A strand and the loops beside it pose a mixed chemical problem. The strand offers backbone hydrogen bonds, which demand precise geometry, while the side chains around it alternate between hydrophobic and charged. A binder must cover the greasy groups without cutting polar ones off from water and leaving them unpaired. Here that site belongs to a tail fiber assembly protein, and the binder is a nanobody.

Target sequence: MMPTLIRKIYLDKNYLESKIEVFTAQKIFEDGETRYYLNPDLYLPGSNLNRDIPQIDGTIIRWEIATQEDNCHNITL

Starting nanobody: QVQLVESGGGVVQPGRSLRLSCAASGSNVFLADIGWYRQAPGKQRELVASINNILGTLNYADSVKGRFTISRDNSKNTMYLQMNSLKPEDTAVYYCYATSVTRISPTVVVIYVYWGQGTQVTVSS

Predicted complex (target, then binder):
Amino acid sequence: MMPTLIRKIYLDKNYLESKIEVFTAQKIFEDGETRYYLNPDLYLPGSNLNRDIPQIDGTIIRWEIATQEDNCHNITL
Amino acid sequence: QVQLVESGGGVVQPGRSLRLSCAASGSNVFLADIGWYRQAPGKQRELVASINNILGTLNYADSVKGRFTISRDNSKNTMYLQMNSLKPEDTAVYYCYATSVTRISPTVVVIYVYWGQGTQVTVSS
Repeated sequence: MMPTLIRKIYLDKNYLESKIEVFTAQKIFEDGETRYYLNPDLYLPGSNLNRDIPQIDGTIIRWEIATQEDNCHNITL
Repeated sequence: QVQLVESGGGVVQPGRSLRLSCAASGSNVFLADIGWYRQAPGKQRELVASINNILGTLNYADSVKGRFTISRDNSKNTMYLQMNSLKPEDTAVYYCYATSVTRISPTVVVIYVYWGQGTQVTVSS
């Protein structure tokens, strides 16, 4: 198993970041697609990476593979 | 939780200096990143300078290197941006920002981002 750091970025309607959740996810290929399991019951499809996903309340969710900045925040702790 | 308040903005002539201040108040949360962004009319907000408090490193935008200096005073919970040799292209609203990091489970970390309300800097003759 190869863990992958996944960022869930919360943006307001002006595209300002307010919160970032960083998950240690398990990357698995199954059912013809790449899946990032955030926990045993929940996964992010690989096709959702790097897309701005508008929410009903006007906020925007963006999913990304972790960057060097996340390593600087010592996220592996 | 954490509130950031900027001060020190104003109107100055090219070549002059300003010092911006950002005071942090609220809970005594460790702030992992602190720094300054700016936004000029019609442009996206851009990083100016930052301090990474985990690594102890500084980062500056290329356009301000050698002219701007970021610093902090831990005793006052305040950070500063010293802006020397100001140019008209430095005209913008300057926002301080900070982050805090909280691990909520073995596999999940949350990074909270806090923004100030901004202070206007205008460099014009």

Numbering runs sequentially along each chain, not by an antibody scheme. All structures and changes in binding described here come from computation, not experiment.

At the start, residues 107, 109, 111 and 113 of the nanobody's third binding loop, CDR3, pair backbone to backbone with target T24, V22, I20 and S18. CDR1 and CDR2 meet the target loop around H73. Each trial applies its swaps to the baseline, meaning the best nanobody so far.

Q: In CDR3, T107 rests on target T24, V109 on I75, and V110 on K19 and E21. What do T107->G, V109->R and V110->G do?

A: They are predicted to diminish binding sharply, and no reliable complex emerges. Two glycines probably loosen the pairing strand, while arginine brings a long, charged chain to a hydrophobic contact. The starting design remains the baseline.

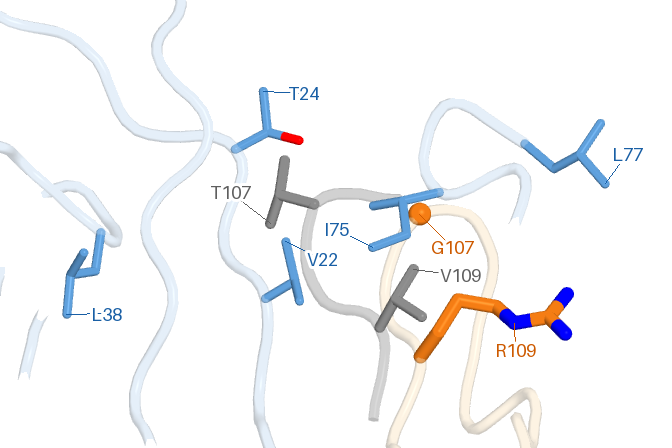
V109->R and T107->G are laid onto the earlier pose near target V22, T24, L38, I75 and L77, with old side chains gray, new ones orange and target residues blue. The close-ups each come from a single predicted structure, whose polar contacts are dashed; some don't hold up in repeat predictions, and the text doesn't count them.

Q: A32 in CDR1 only grazes target H73, and Y112 in CDR3 lies against target K19. How do A32->K and Y112->G fare?

A: The pair ranks lower. K32 gains packing and a hydrogen bond with target H73, but G112 holds no lasting contact. Binder D33 also loses its bond to H73, and V110 its contact with target E21. The lysine's gain apparently cannot cover these losses.

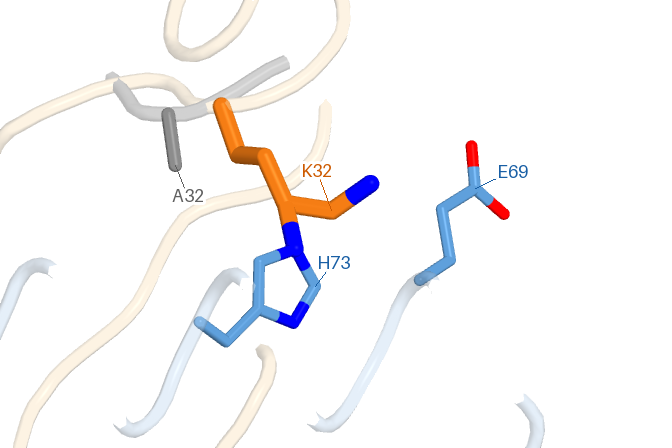
A32->K is shown with target E69 and H73.

Q: Binder V109 touches target I75, while V113 sits against target E17 and S18. What follows from V109->T and V113->A?

A: By the model, this variant is far less likely to bind, and its placement is uncertain. Threonine replaces a methyl with a hydroxyl, and alanine is smaller and less inclined to form strands than valine, so either could undermine the pairing.

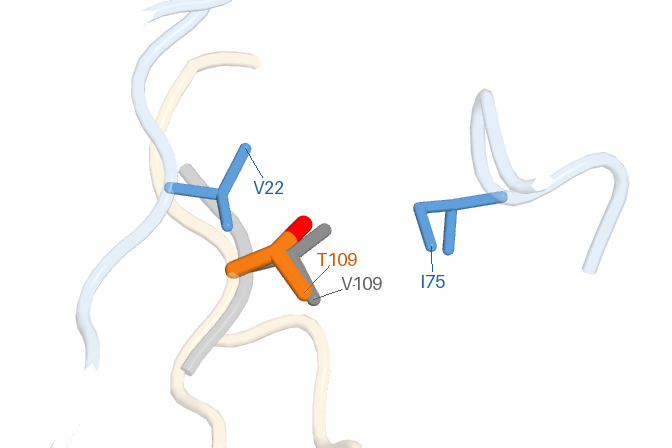
V109->T appears beside target V22 and I75.

Q: Along CDR3, V108 meets target F23, Y112 meets K19, and V113 meets E17 and S18. What is the effect of V108->W, Y112->W and V113->I?

A: The set is predicted to be deleterious. W108 keeps target F23 and adds packing and a hydrogen bond with E21, W112 keeps K19, and I113 additionally reaches I20. These contacts do not explain the decline.

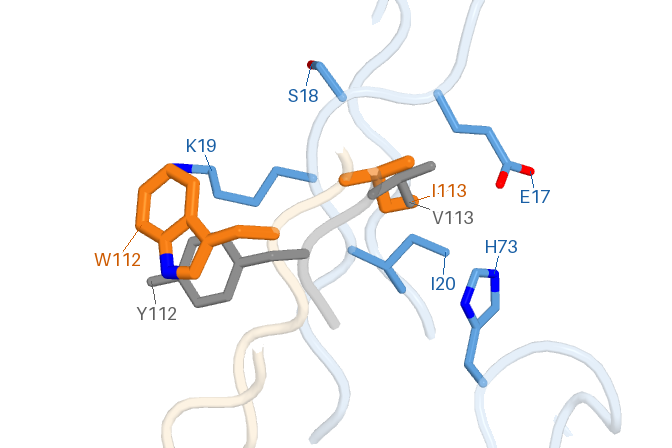
V113->I and Y112->W are drawn with target E17, S18, K19, I20 and H73.

Q: D33 in CDR1 hydrogen-bonds to target H73 but lies near the like charge of E69. N52 in CDR2 just brushes target C72. What happens with D33->G and N52->S?

A: The variant ranks lower. G33 has no stable partner, and the nanobody shifts. S52 now touches target N74 and V109 reaches L77, but binder I54, L55 and V110 lose target H73, C72 and E21, respectively. Relief from charge repulsion seems too little to offset the lost bond and packing.

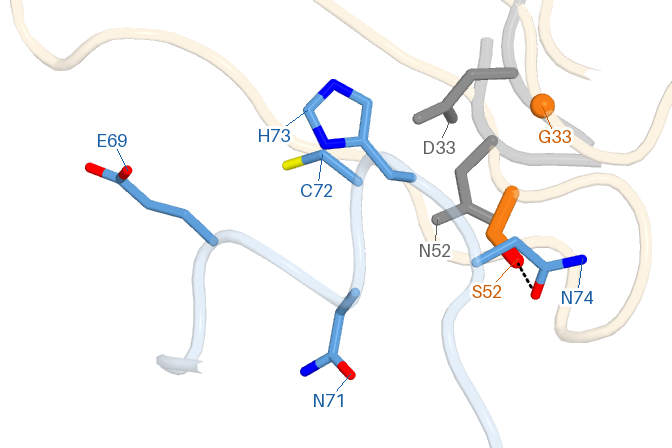
D33->G and N52->S are shown near target E69 and N71 through N74.

Q: In CDR3, R103 leans on target L77, V109 on I75, and I111 on H73. Where do R103->L, V109->I and I111->T leave the design?

A: They are predicted to be highly damaging, with no dependable bound structure. A polar threonine in the middle of the paired strand is one plausible cause, although the three swaps cannot be separated.

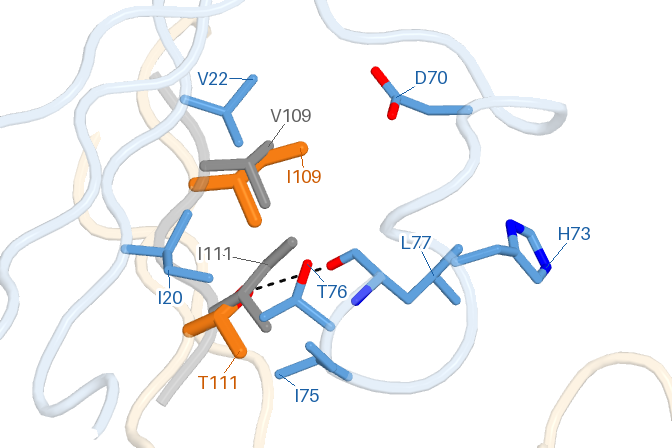
I111->T and V109->I appear among target I20, V22, D70, H73 and I75 through L77.

Q: Binder V109 pairs with target V22 and touches I75, and Y112 covers target K19. What about V109->Y and Y112->K?

A: This pair is predicted to diminish binding greatly, and the model cannot settle on a complex. Tyrosine may be too large for the valine's space, and the new lysine could repel target K19.

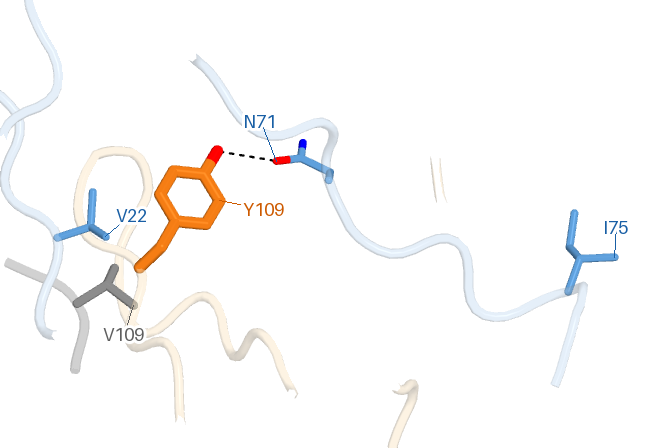
V109->Y is drawn with target V22, N71 and I75.

Q: Binder A32 lies at the fringe of target H73, V101 presses against that histidine, and R103 contacts target L77. How do A32->L, V101->S and R103->V compare with the baseline?

A: They rank far lower and yield no trustworthy pose. Shorter side chains at 101 and 103 may withdraw support from the target loop, or L32 may crowd it.

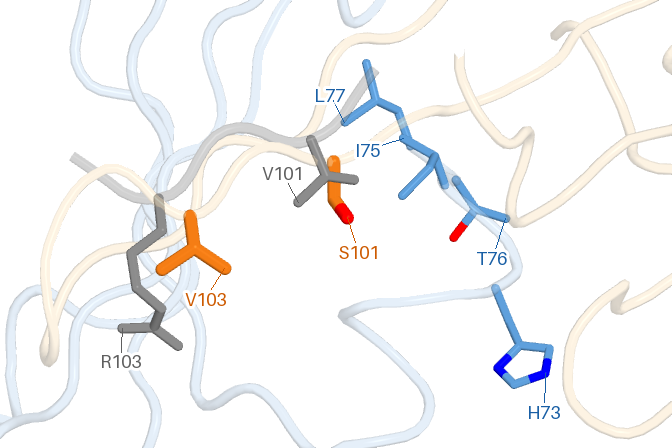
R103->V and V101->S are shown with target H73, I75, T76 and L77.

Q: With binder V101 against target H73 and V109 against I75, what comes of V101->I and V109->T?

A: The swaps are predicted to be deleterious. The pose moves, I101 has no steady contact, and T109 keeps its backbone bond to target V22 but leaves I75. Binder D33 loses its hydrogen bond to target H73, and I54 its packing there. Threonine probably suits I75 less well than valine does. The steeper fall when V109->T accompanies V113->A suggests that shrinking 113 carries its own cost.

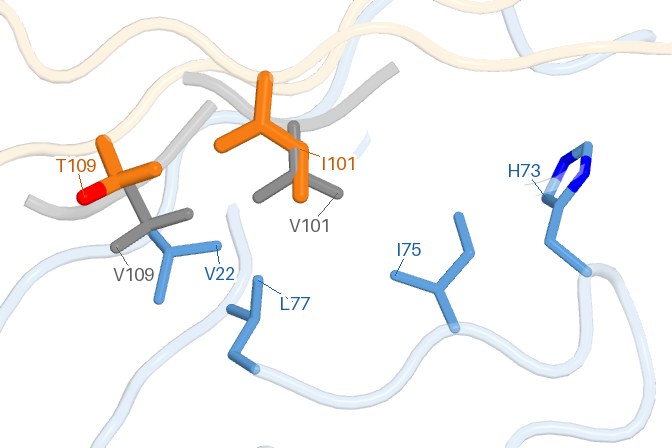
V109->T and V101->I appear near target V22, H73, I75 and L77.

Q: Binder N52 scarcely reaches target C72, while I111 pairs with target I20 and touches H73. What do N52->Y and I111->W bring?

A: The model makes binding much less likely and gives no credible placement. Either large ring could obstruct the close approach that backbone pairing needs.

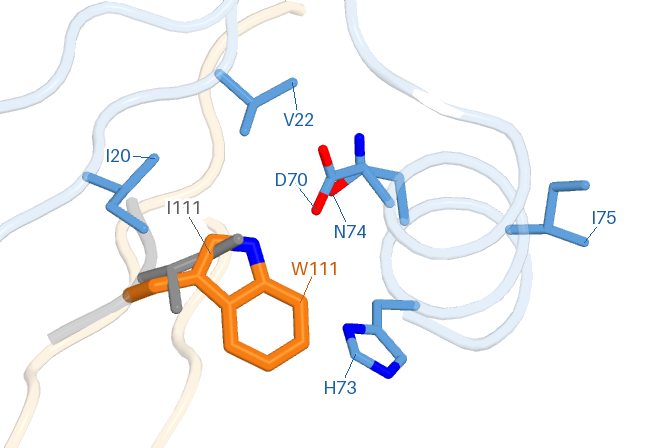
I111->W is shown among target I20, V22, D70 and H73 through I75.

Q: Binder V108 contacts target F23, and V113 contacts E17 and S18. How do V108->L and V113->I fare?

A: They are predicted to boost binding, and both enter the baseline. L108 spans target E21 and F23, and I113 adds I20 while keeping its backbone bond to S18. Binder D33 is no longer near target E69, though I54 and L55 lose H73 and C72. One extra carbon at each position plausibly improves the fit along the strand. Since I113 also appears in the trial with W108 and W112, that decline likely involves one or both tryptophans.

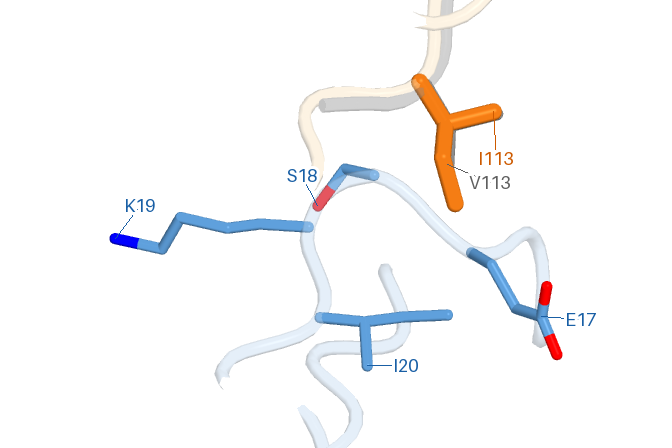
V113->I is drawn beside target E17, S18, K19 and I20.

Q: In this baseline, T107 touches target T24, L108 touches E21 and F23, and I111 nestles among I20, H73 and I75. What results from T107->S, L108->G and I111->V?

A: The variant ranks far lower, without a reliable bound arrangement. Every swap removes carbon, so lost packing and a floppier strand are reasonable suspects.

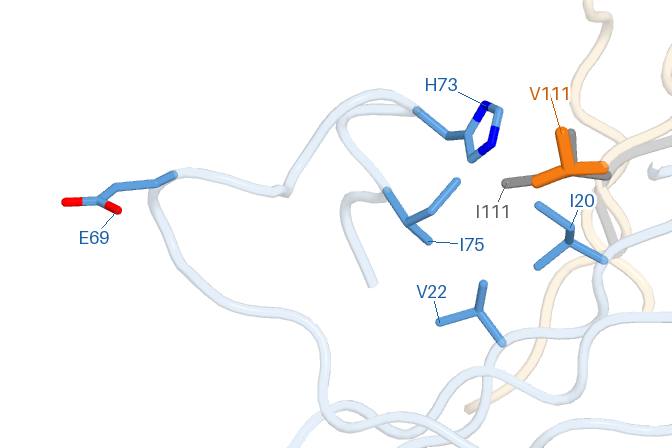
I111->V appears with target I20, V22, E69, H73 and I75.

Q: Binder D33 hydrogen-bonds to target H73, T99 in CDR3 hardly touches it, and I111 contacts target I20, H73 and I75. What is the effect of D33->L, T99->I and I111->F?

A: The trio is predicted to be beneficial and joins the baseline. L33 meets target I75, and I99 covers H73 and I75. F111 retains the backbone bond to target I20 while lying against V22, D70 and I75. Binder R103 gains a salt bridge to target E69, and I54 loses contact with N74. The three new side chains appear to form a hydrophobic cluster around I75, though none can be credited alone. Unlike glycine at 33, leucine offers packing in place of the lost hydrogen bond.

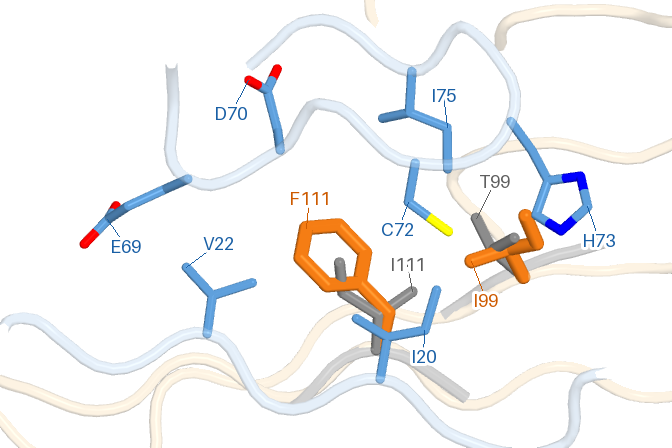
I111->F and T99->I are shown with target I20, V22, E69, D70, C72, H73 and I75.

Q: L55 in CDR2 now has no lasting target contact, and R103 pairs with the charge of target E69. What happens with L55->N and R103->N?

A: Binding is predicted to diminish steeply. Neither asparagine holds on to the target, so the salt bridge is gone. Binder L33, I99 and F111 also lose target I75, H73 and D70, respectively. The bridge may help hold the target loop against the cluster, although a contribution from L55->N cannot be excluded.

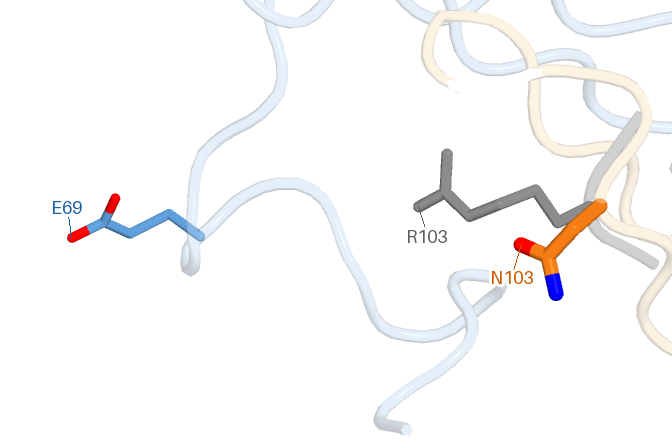
R103->N is drawn with target E69.

Q: Binder I99 rests on target H73 and I75, and P106 in CDR3 skims T24. How do I99->L and P106->I compare?

A: They rank lower. L99 keeps target I75 but loses H73, and I106 still only skims T24. Isoleucine's branching may fit position 99 better, or proline may help shape CDR3.

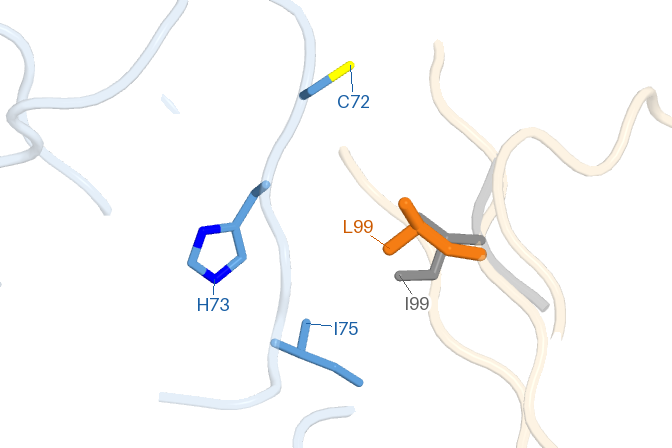
I99->L appears beside target C72, H73 and I75.

Q: Binder T107 pairs with and touches target T24, while L108 lies across E21 and F23. What do T107->V and L108->Y do?

A: They are predicted to be strongly damaging, so the baseline stands. Both positions keep their contacts, and Y108 adds a hydrogen bond to target E21, which leaves the drop unexplained. W108 makes a similar bond in another lower-ranking variant, a reminder that an added hydrogen bond need not be a net gain.

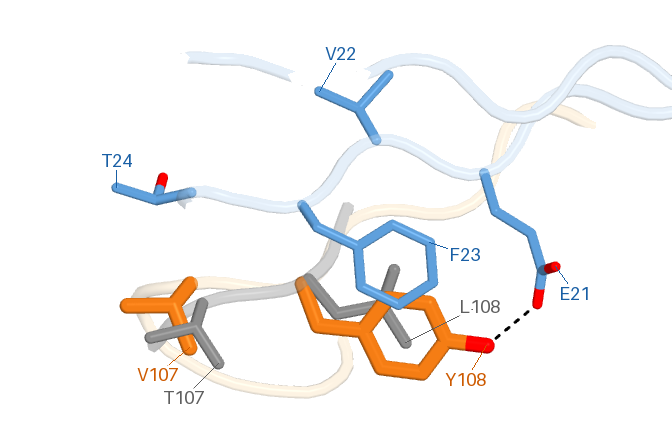
L108->Y and T107->V are shown with target E21, V22, F23 and T24.

The best design overall carries D33->L, T99->I, V108->L, I111->F and V113->I. It ranks far higher than the start, and its interface is predicted with confidence.

Final nanobody: QVQLVESGGGVVQPGRSLRLSCAASGSNVFLALIGWYRQAPGKQRELVASINNILGTLNYADSVKGRFTISRDNSKNTMYLQMNSLKPEDTAVYYCYAISVTRISPTLVVFYIYWGQGTQVTVSS

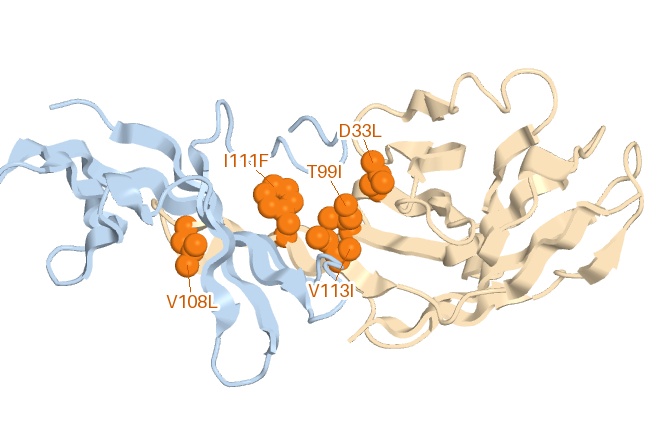
The whole final complex has the target in pale blue and the binder in pale orange, with side chains that differ from the start as orange spheres.

The predictions favor a CDR3 that pairs with the target strand, with binder positions 107, 109, 111 and 113 bonded to the backbone of T24, V22, I20 and S18. The preferred design has threonine at 107, valine at 109, phenylalanine at 111 and isoleucine at 113. Between them, L108, V110 and Y112 cover target F23, E21 and K19, while framework R45 and W115 meet target L16 and E17. At the target loop, the predictions favor hydrophobic side chains at binder 33, 99 and 111 gathered around I75, along with arginine at 103 to pair with target E69.

Because the swaps come in groups, the cautions are inferences. The model disfavors variants with glycine or smaller side chains in the pairing strand, large aromatics at 108, any tested replacement of V109, or loss of R103. It favors hydrophobic side chains of well-matched size on an intact strand.